# Single changes to a minibinder against a DUF1436 family protein

The target, a DUF1436 family protein from unclassified Cyanobacteriota (possibly one domain of it): MSMVRVYLYGVDRKVLIPKMAQTEDGMLVETAPVEMFDVTDVDTWKAHVYKQLVEGLKYIKGKDQTTNPGSAILEKLNLSKWSDFERFSVMYIIHRGPKFISVYSTGRADDGMWTQGKSHRTFHPRAPLDIVVTEMVMDLLKEPEAIKKEPRLLLG

The starting binder, 87 residues long: MREYVLRLIRFALRALARRSPDPNIRRQARKLLRQVEANPEDFSGIPILEPSPEDSVVRIIYGSTGAQMTIPLAEFERLRREFERSQ

Here is the predicted structure of the unmutated complex.
């Protein structure tokens, strides 16, 4: 089983990809390093997503969780609060399970928190990973257009 | 709103920590509860994944560490109903 999380921070159009790990009790966590890419550098960050899917999860103990990847994300983006990152970002997830590979995105619930987004795809567990990653990349690249159209308008 | 969801998730995590038959889920719930209580502003939400292979599941995500636990939707809905009765 493996998982890759890809954040798109729409304000700066940056893609951030943390390393994924699993603790001894089975919890999934993000760890350092966090890699950051310009969204337009598609071939580079697409290759990174593919590489992380192939490598799979790192296994860690609680002591090894000392580095906070959220702090690394905030530092790379020069932000002070996680809510400032979260509010303007989308997360895409590729989950390689035993029966299916799932690709899905986040959306916004009425309370402003992340919830299931509009994208959800499933693939055979042996599907070519380059196809899986390409589909996620295509879905993610549509997000910048939606972001441009919305919040800087308007009310007022 | 966010306050309601935070109260709900703290209730659910406490119940899971005490009553889940799976010791790994109990430990995960305790760890995630500590994170949520220490920095509730970093709690990202509880997206519901509606597919199959694991049938409908809820993912509880604490954002700044990226920590995630996953439980069946039916279990989460039972906990939500318990929470609503206890208000």
């Amino acid at each position: 089983m493996s998982m890759v999380r890809v954040y798109l921070y729409g304000v700066d159009r940056k893609v951030l990809i943390p390393k994924m790990a699993q603790t001894e009790d089975g919890m999934l966590v993000e760890t350092a390093p966090v890699e950051m890419f310009d969204v337009t550098d598609v071939d580079t960050w697409k290759a990174h997503v593919y590489k992380q899917l192939v490598e799979g999860l790192k296994y860690i103990k609680g002591k090894d969780q000392t580095t906070n990847p959220g702090s690394a994300i905030l530092e790379k983006l020069n932000l002070s609060k996680w809510s400032d990152f979260e509010r303007f970002s989308v997360m895409y997830i590729i989950h390689r399970g035993p029966k299916f590979i799932s690709v899905y995105s986040t959306g916004r619930a009425d309370d402003g928190m992340w919830t299931q987004g509009k994208s959800h795809r499933t693939f055979h567990p042996r599907a070519p990973l380059d196809i899986v990653v390409t589909e996620m990349v295509m879905d993610l690249l549509k997000e910048p257009e939606a972001i441009k159209k919305e919040p800087r308008l308007l009310l007022g | 709103m966010r306050e309601y969801v935070l109260r709900l998730i703290r209730f659910a995590l406490r119940a899971l920590a005490r009553r889940s038959p799976d010791p790994n889920i109990r430990r995960q719930a305790r760890k995630l509860l500590r994170q949520v209580e220490a920095n509730p502003e970093d709690f990202s939400g509880i997206p519901i994944l509606e597919p199959s292979p694991e049938d409908s599941v809820v993912r509880i995500i604490y954002g700044s560490t990226g920590a995630q636990m996953t439980i069946p939707l039916a279990e989460f809905e039972r906990l939500r109903r318990e929470f609503e009765r206890s208000q």

The site lay largely on the target's strands. On one side, binder helix 2 rested against target D25 and M27, while binder strand 2 and the loop before it paired with the backbone of target L28 and E30. Binder helix 1, strand 1 and the loops covered a more aromatic surface that included target W82, F100, Y104, M113 and W114.

Structures and binding effects alike were evaluated in silico, not measured. Each mutant carried one change to the parent, meaning the best design up to that point.

## S52->F

Put simply, S52->F left the binder predicted to stick to the target about as before. This loop serine had only grazed target F100, whereas the phenylalanine settled against it, and binder I48 gained a backbone hydrogen bond to target Q116. The added contacts brought no evident benefit, and the change was not kept.

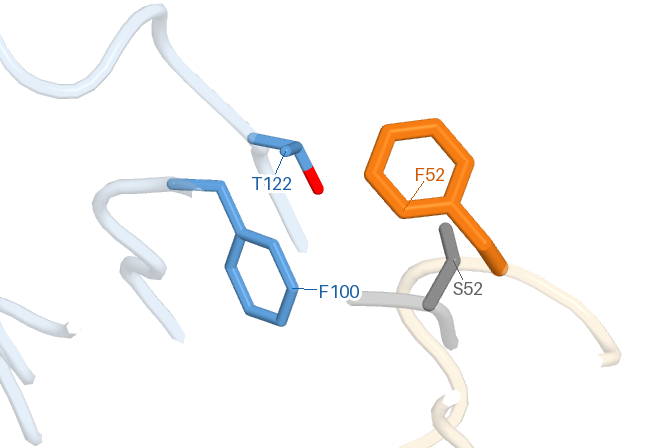
S52->F with target F100 and T122, showing the old side chain in gray, the new one in orange and target residues in blue. Here and below, any dashes link polar atoms that lie close in one sampled model; the text follows the consensus of the predictions, so the two can differ.

## G45->Q

Introduced into the same loop, G45->Q was neutral for predicted binding. Glycine had brushed target W114, and glutamine made only glancing contact with target M113, W114 and T115. Nearby binder residues gained contacts with target Y104, T106 and Q116, but binder S64 came away from target W82. These effects may have cancelled, and the parent stayed as it was.

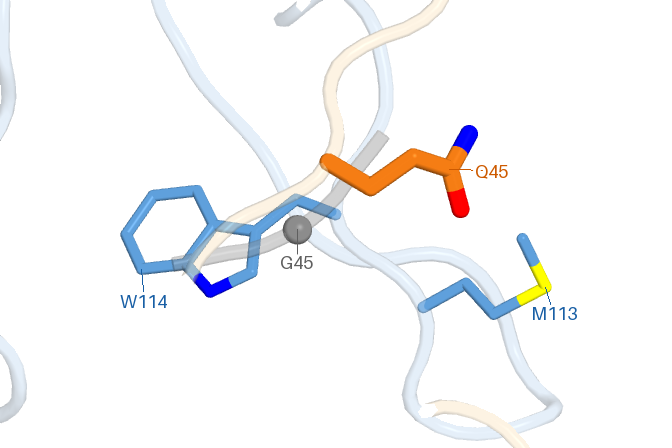
G45->Q with target M113 and W114.

## I48->Y

With I48->Y, the modelled binder appeared to bind the target less tightly. Neither residue at this loop position made more than faint contact with target Q116, but the binder shifted on the target. The larger ring may have been hard to accommodate in the original arrangement. Isoleucine was retained.

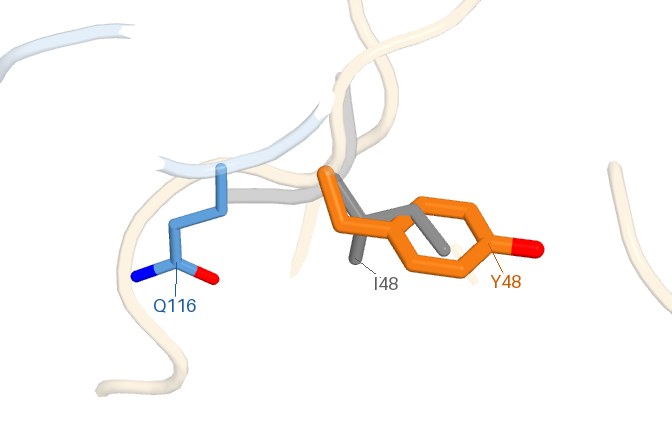
I48->Y with target Q116.

## P53->L

The predicted interface of the P53->L mutant was worse than the parent's. The loop proline had rested on target F100, while leucine found no lasting partner. Proline restrains the backbone and sits well against aromatic rings, so the change may have cost both loop shape and a contact. It was dropped.

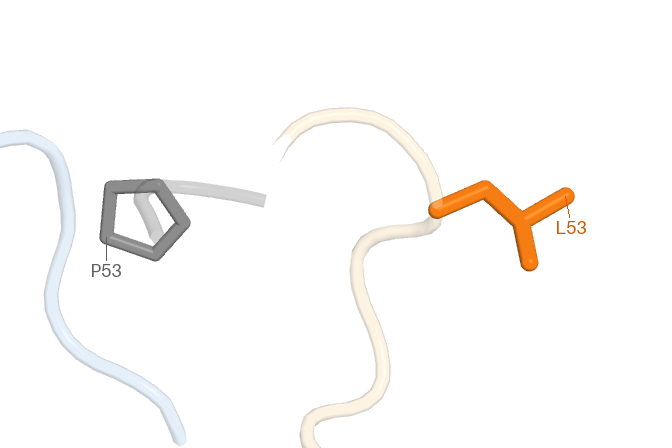
P53->L, with the old binder laid onto the new pose and no target residue close enough to draw.

## G63->P

G63->P made the binder stick less tightly in the prediction. Glycine, in the loop between the binder's strands, had scarcely reached target W82, while proline pressed on both target W82 and W114. However, the binder shifted, gaining contacts with target F100 and Y104 but losing those of binder V5 with target M113, binder T65 with target E30 and binder A67 with target M27. The rigid residue probably disturbed more than it added, and glycine stayed.

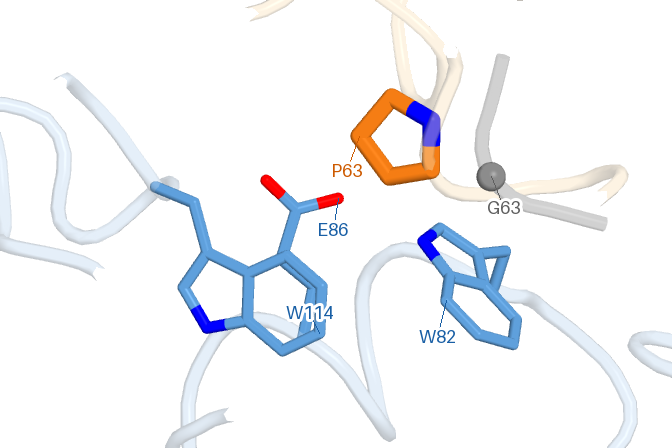
G63->P with target W82, E86 and W114.

## L49->M

Introduced into the loop before strand 1, L49->M was an improvement for predicted binding. Both side chains lay against target Y104, so the contacts alone did not explain the gain. The longer, more flexible methionine may have fitted the aromatic ring better. This mutant became the parent.

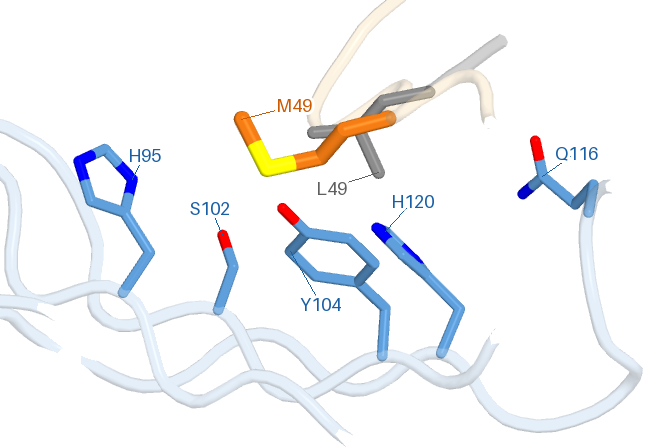
L49->M with target H95, S102, Y104, Q116 and H120.

## I61->F

With I61->F, the binder was predicted to hold the target more tightly. Isoleucine on strand 1 had hardly reached target M91, whereas phenylalanine packed against target R5, M91 and W114. The ring probably filled space that the smaller residue had left open, and arginine, methionine and tryptophan are all good neighbours for an aromatic group. The change was carried forward alongside M49.

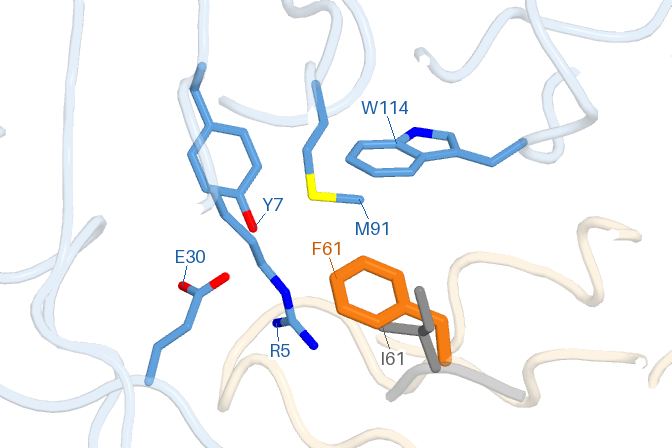
I61->F with target R5, Y7, E30, M91 and W114.

## Q68->I

The computed interface for Q68->I was poorer than that of the parent. Glutamine on strand 2 had hydrogen-bonded to target R5 and leaned on target L28. Isoleucine kept the backbone bond to L28 but no longer packed against it, and it met R5 without a hydrogen bond. Binder F61 also lost contact with target R5, though binder P53 gained one with target F100. The arginine seemed to need a polar partner here, and the change was discarded.

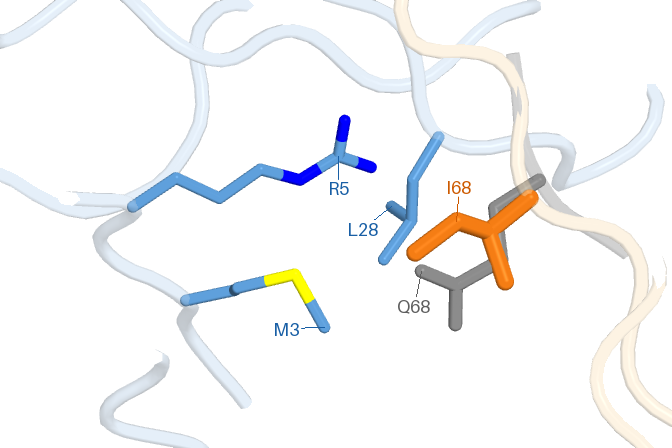
Q68->I with target M3, R5 and L28.

## V5->P

In short, V5->P loosened the binder's predicted grip. Both residues touched target M113 from helix 1, and binder R2 even gained a salt bridge to target E86, so the contacts did not account for the loss. Proline lacks the backbone NH used in helical hydrogen bonds and may have distorted the helix. Valine was kept.

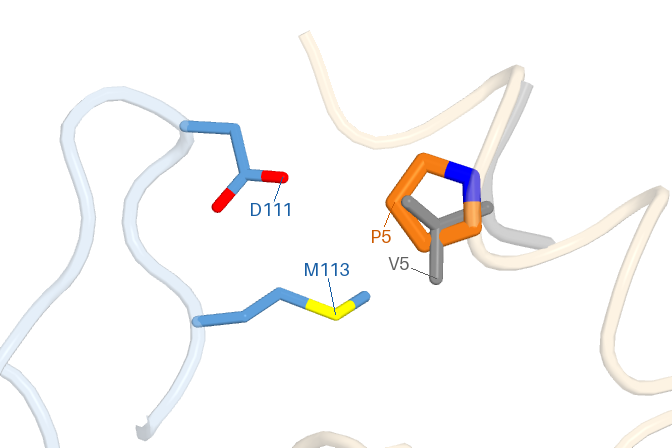
V5->P with target D111 and M113.

## F43->V

Placed in the loop after helix 2, F43->V was a setback for predicted binding. Valine still met target M113, as phenylalanine had, leaving no lost partner to explain the result. The smaller side chain presumably covered less of the methionine or gave the loop less support. The parent kept F43.

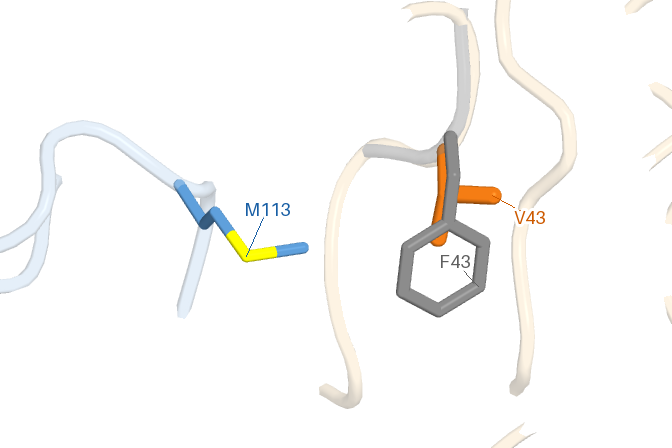
F43->V with target M113.

## R2->N

With R2->N, the modelled binder appeared to bind far less tightly. Arginine in helix 1 had lain against target M113. Asparagine kept that contact and added packing and a hydrogen bond with target D111, so the contacts did not explain so large a drop. The arginine's length or positive charge may have mattered, and it was retained.

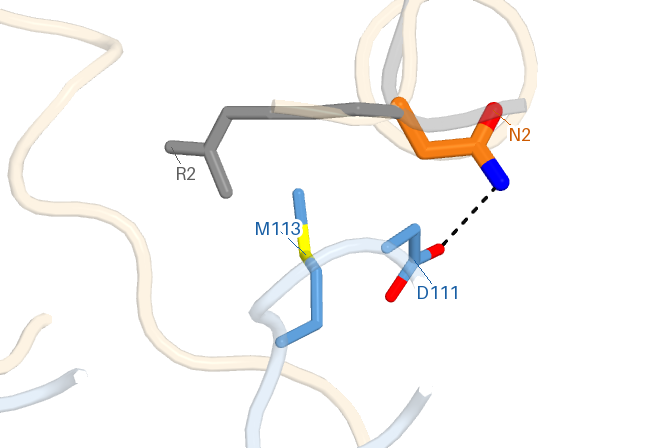
R2->N with target D111 and M113.

## Q28->H

The predicted interface for Q28->H was far worse than the parent's. Glutamine in helix 2 had hydrogen-bonded to the backbone of target D25 and nestled against target D25 and M27. The mutant could not be placed on the target with confidence, so its contacts were unknown. A stiffer, bulkier ring may have been unable to reproduce the glutamine's bond. The change was rejected.

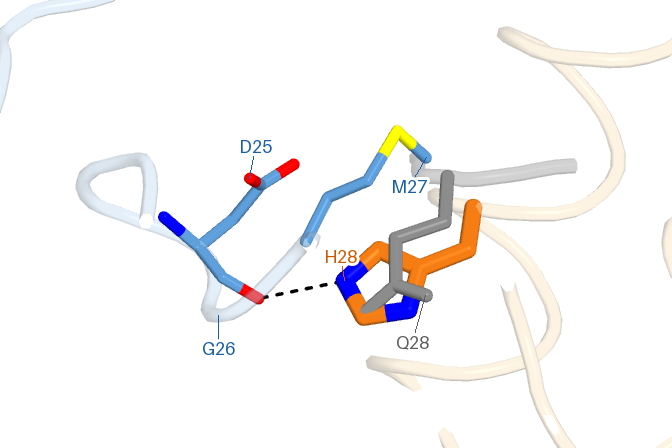
Q28->H with target D25, G26 and M27.

## F61->Y

Put simply, F61->Y was expected to leave the binder sticking about as well as before. Tyrosine on strand 1 met target R5, M91 and W114 just as phenylalanine had. Together with the earlier isoleucine, this suggested that the aromatic ring was what counted, with the hydroxyl merely tolerated. F61 remained in the parent.

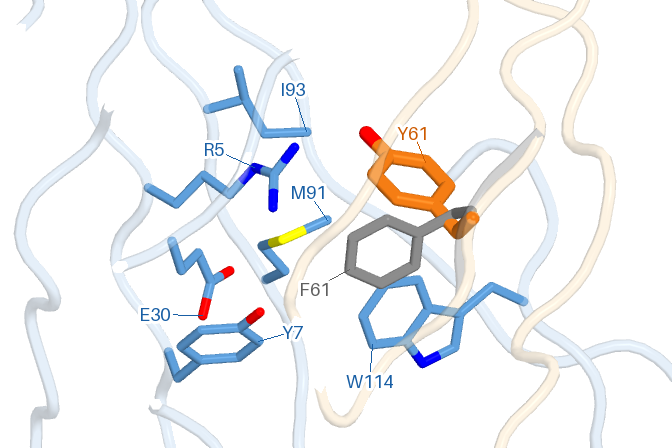
F61->Y with target R5, Y7, E30, M91, I93 and W114.

## Q68->E

Introduced into strand 2, Q68->E improved predicted binding. Glutamate preserved the backbone bond and packing with target L28 and turned the hydrogen bond with target R5 into a salt bridge. Binder Q28 also picked up a contact with target G26. The order at position 68, glutamate over glutamine over isoleucine, fitted a preference for complementing the arginine's positive charge. This mutant became the parent.

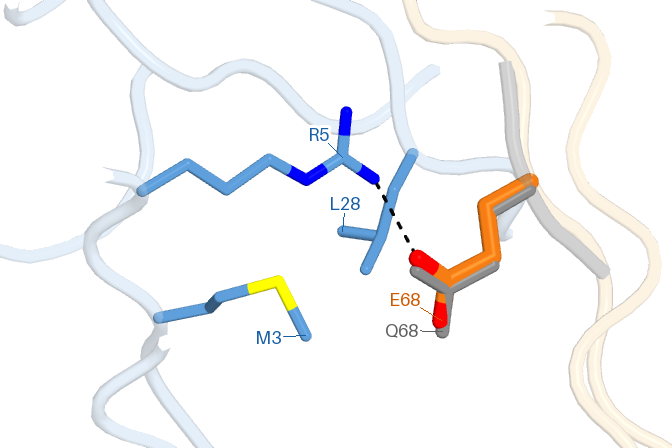
Q68->E with target M3, R5 and L28.

## S64->P

With S64->P, the binder was predicted to bind less tightly. Serine, in the loop between the strands, had made a backbone hydrogen bond to target S71 and rested on target W82. Proline stayed on W82 and bonded to the backbone of target G70 instead. Farther away, binder I46 gained contact with target W114, but binder S44 lost its hydrogen bonds to target W82 and W114. Those indirect losses may have decided the outcome, and serine stayed.

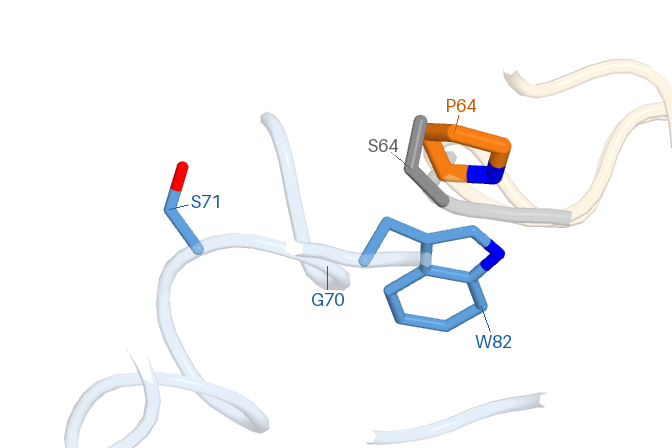
S64->P with target G70, S71 and W82.

## R59->Q

The modelled interface for R59->Q fell short of the parent's. Both residues reached from strand 1 to hydrogen-bond with target Y104 and lie against it, so the contacts gave no clear reason. Arginine's longer, positively charged side chain may have suited the tyrosine ring better. The change was not adopted.

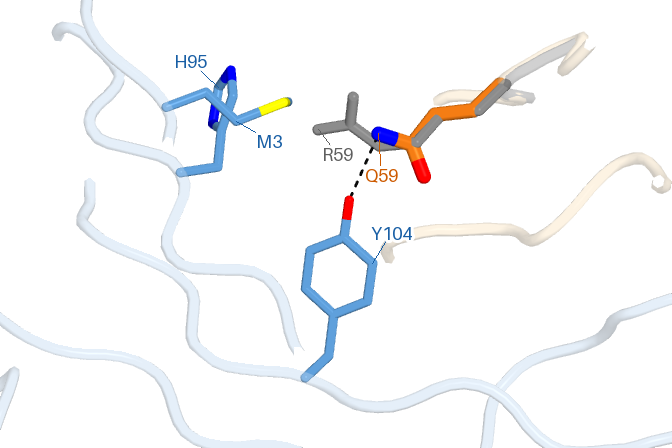
R59->Q with target M3, H95 and Y104.

## S64->E

S64->E made the binder stick far less tightly in the prediction. Glutamate gave up the serine's bond to target S71 and its packing on target W82, only skimming those residues and target G70. Binder S44 also lost its bonds to target E86 and W114, and binder T65 its bond to target E30. As with proline, replacing the small serine seemed to unsettle a wider network. The parent was unchanged.

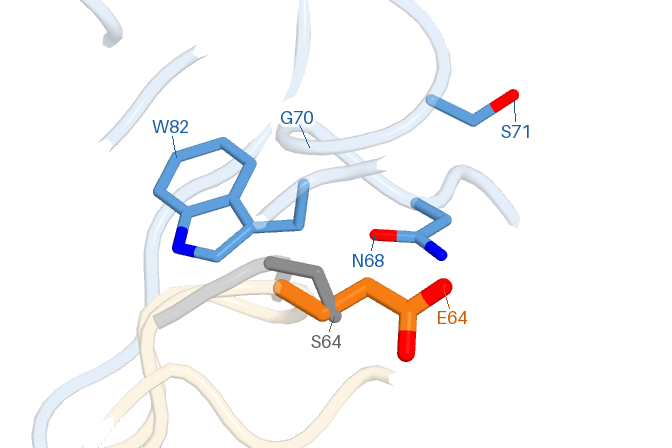
S64->E with target N68, G70, S71 and W82.

## S44->A

Introduced into the loop after helix 2, S44->A set predicted binding back. Alanine kept the backbone bond and packing with target W114 but, lacking a hydroxyl, lost the serine's hydrogen bonds to target W82 and E86. Those bonds were the likeliest source of the difference, and serine was retained.

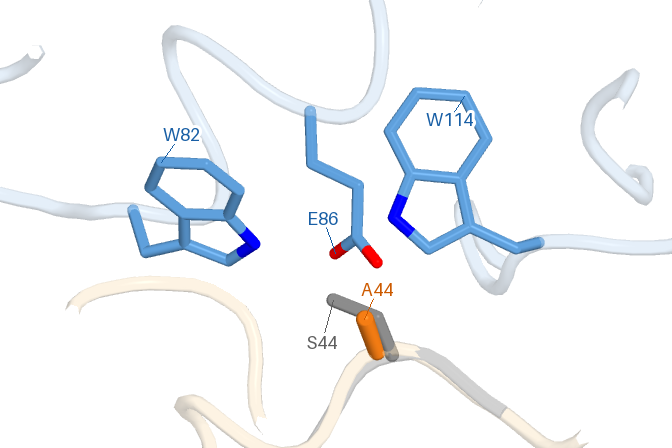
S44->A with target W82, E86 and W114.

## The design with L49->M, I61->F and Q68->E

The best design overall combined L49->M, I61->F and Q68->E. It was predicted to bind far better than the starting binder, and its interface was modelled with confidence.

Its sequence: MREYVLRLIRFALRALARRSPDPNIRRQARKLLRQVEANPEDFSGIPIMEPSPEDSVVRIFYGSTGAEMTIPLAEFERLRREFERSQ

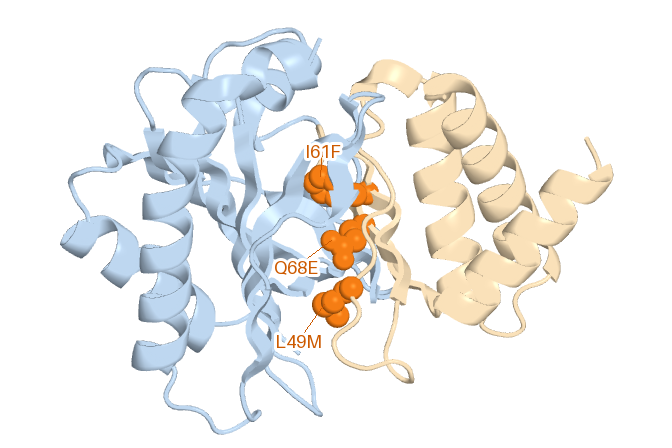
The whole final complex, with the target in pale blue, the binder in pale orange and the side chains changed by L49->M, I61->F and Q68->E as orange spheres.

## What the target wanted from a binder

Around target R5, the predictions favored an aromatic ring and a negative charge. Phenylalanine or tyrosine at binder position 61 reached both target R5 and M91, while glutamate at binder position 68 paired with the arginine. Backbone bonds from binder T65 and E68 to target E30 and L28 ran alongside. Against target Y104, long, flexible side chains did best: methionine over leucine at binder position 49, and arginine over glutamine at 59.

Near target W82, E86 and W114, the predictions favored small residues: binder S44 with its hydrogen-bonding hydroxyl, and G63 and S64 between the strands. At target D25 and M27 they favored binder Q28, with binder K31 nearby supplying a salt bridge to the aspartate. Target M113 was covered by binder R2, V5 and F43, each of which did better than the one replacement tried.

The changes most to avoid, by prediction, were R2->N, Q28->H and S64->E. New prolines at binder positions 5, 63 and 64 were also disfavored, as were leucine in place of the existing P53 and tyrosine at 48. Larger side chains at binder loop positions 45 and 52 brought no clear gain. Extra contact alone was therefore a poor guide, and the predictions favored side chains that suited their target neighbours while leaving the existing hydrogen-bond network in place.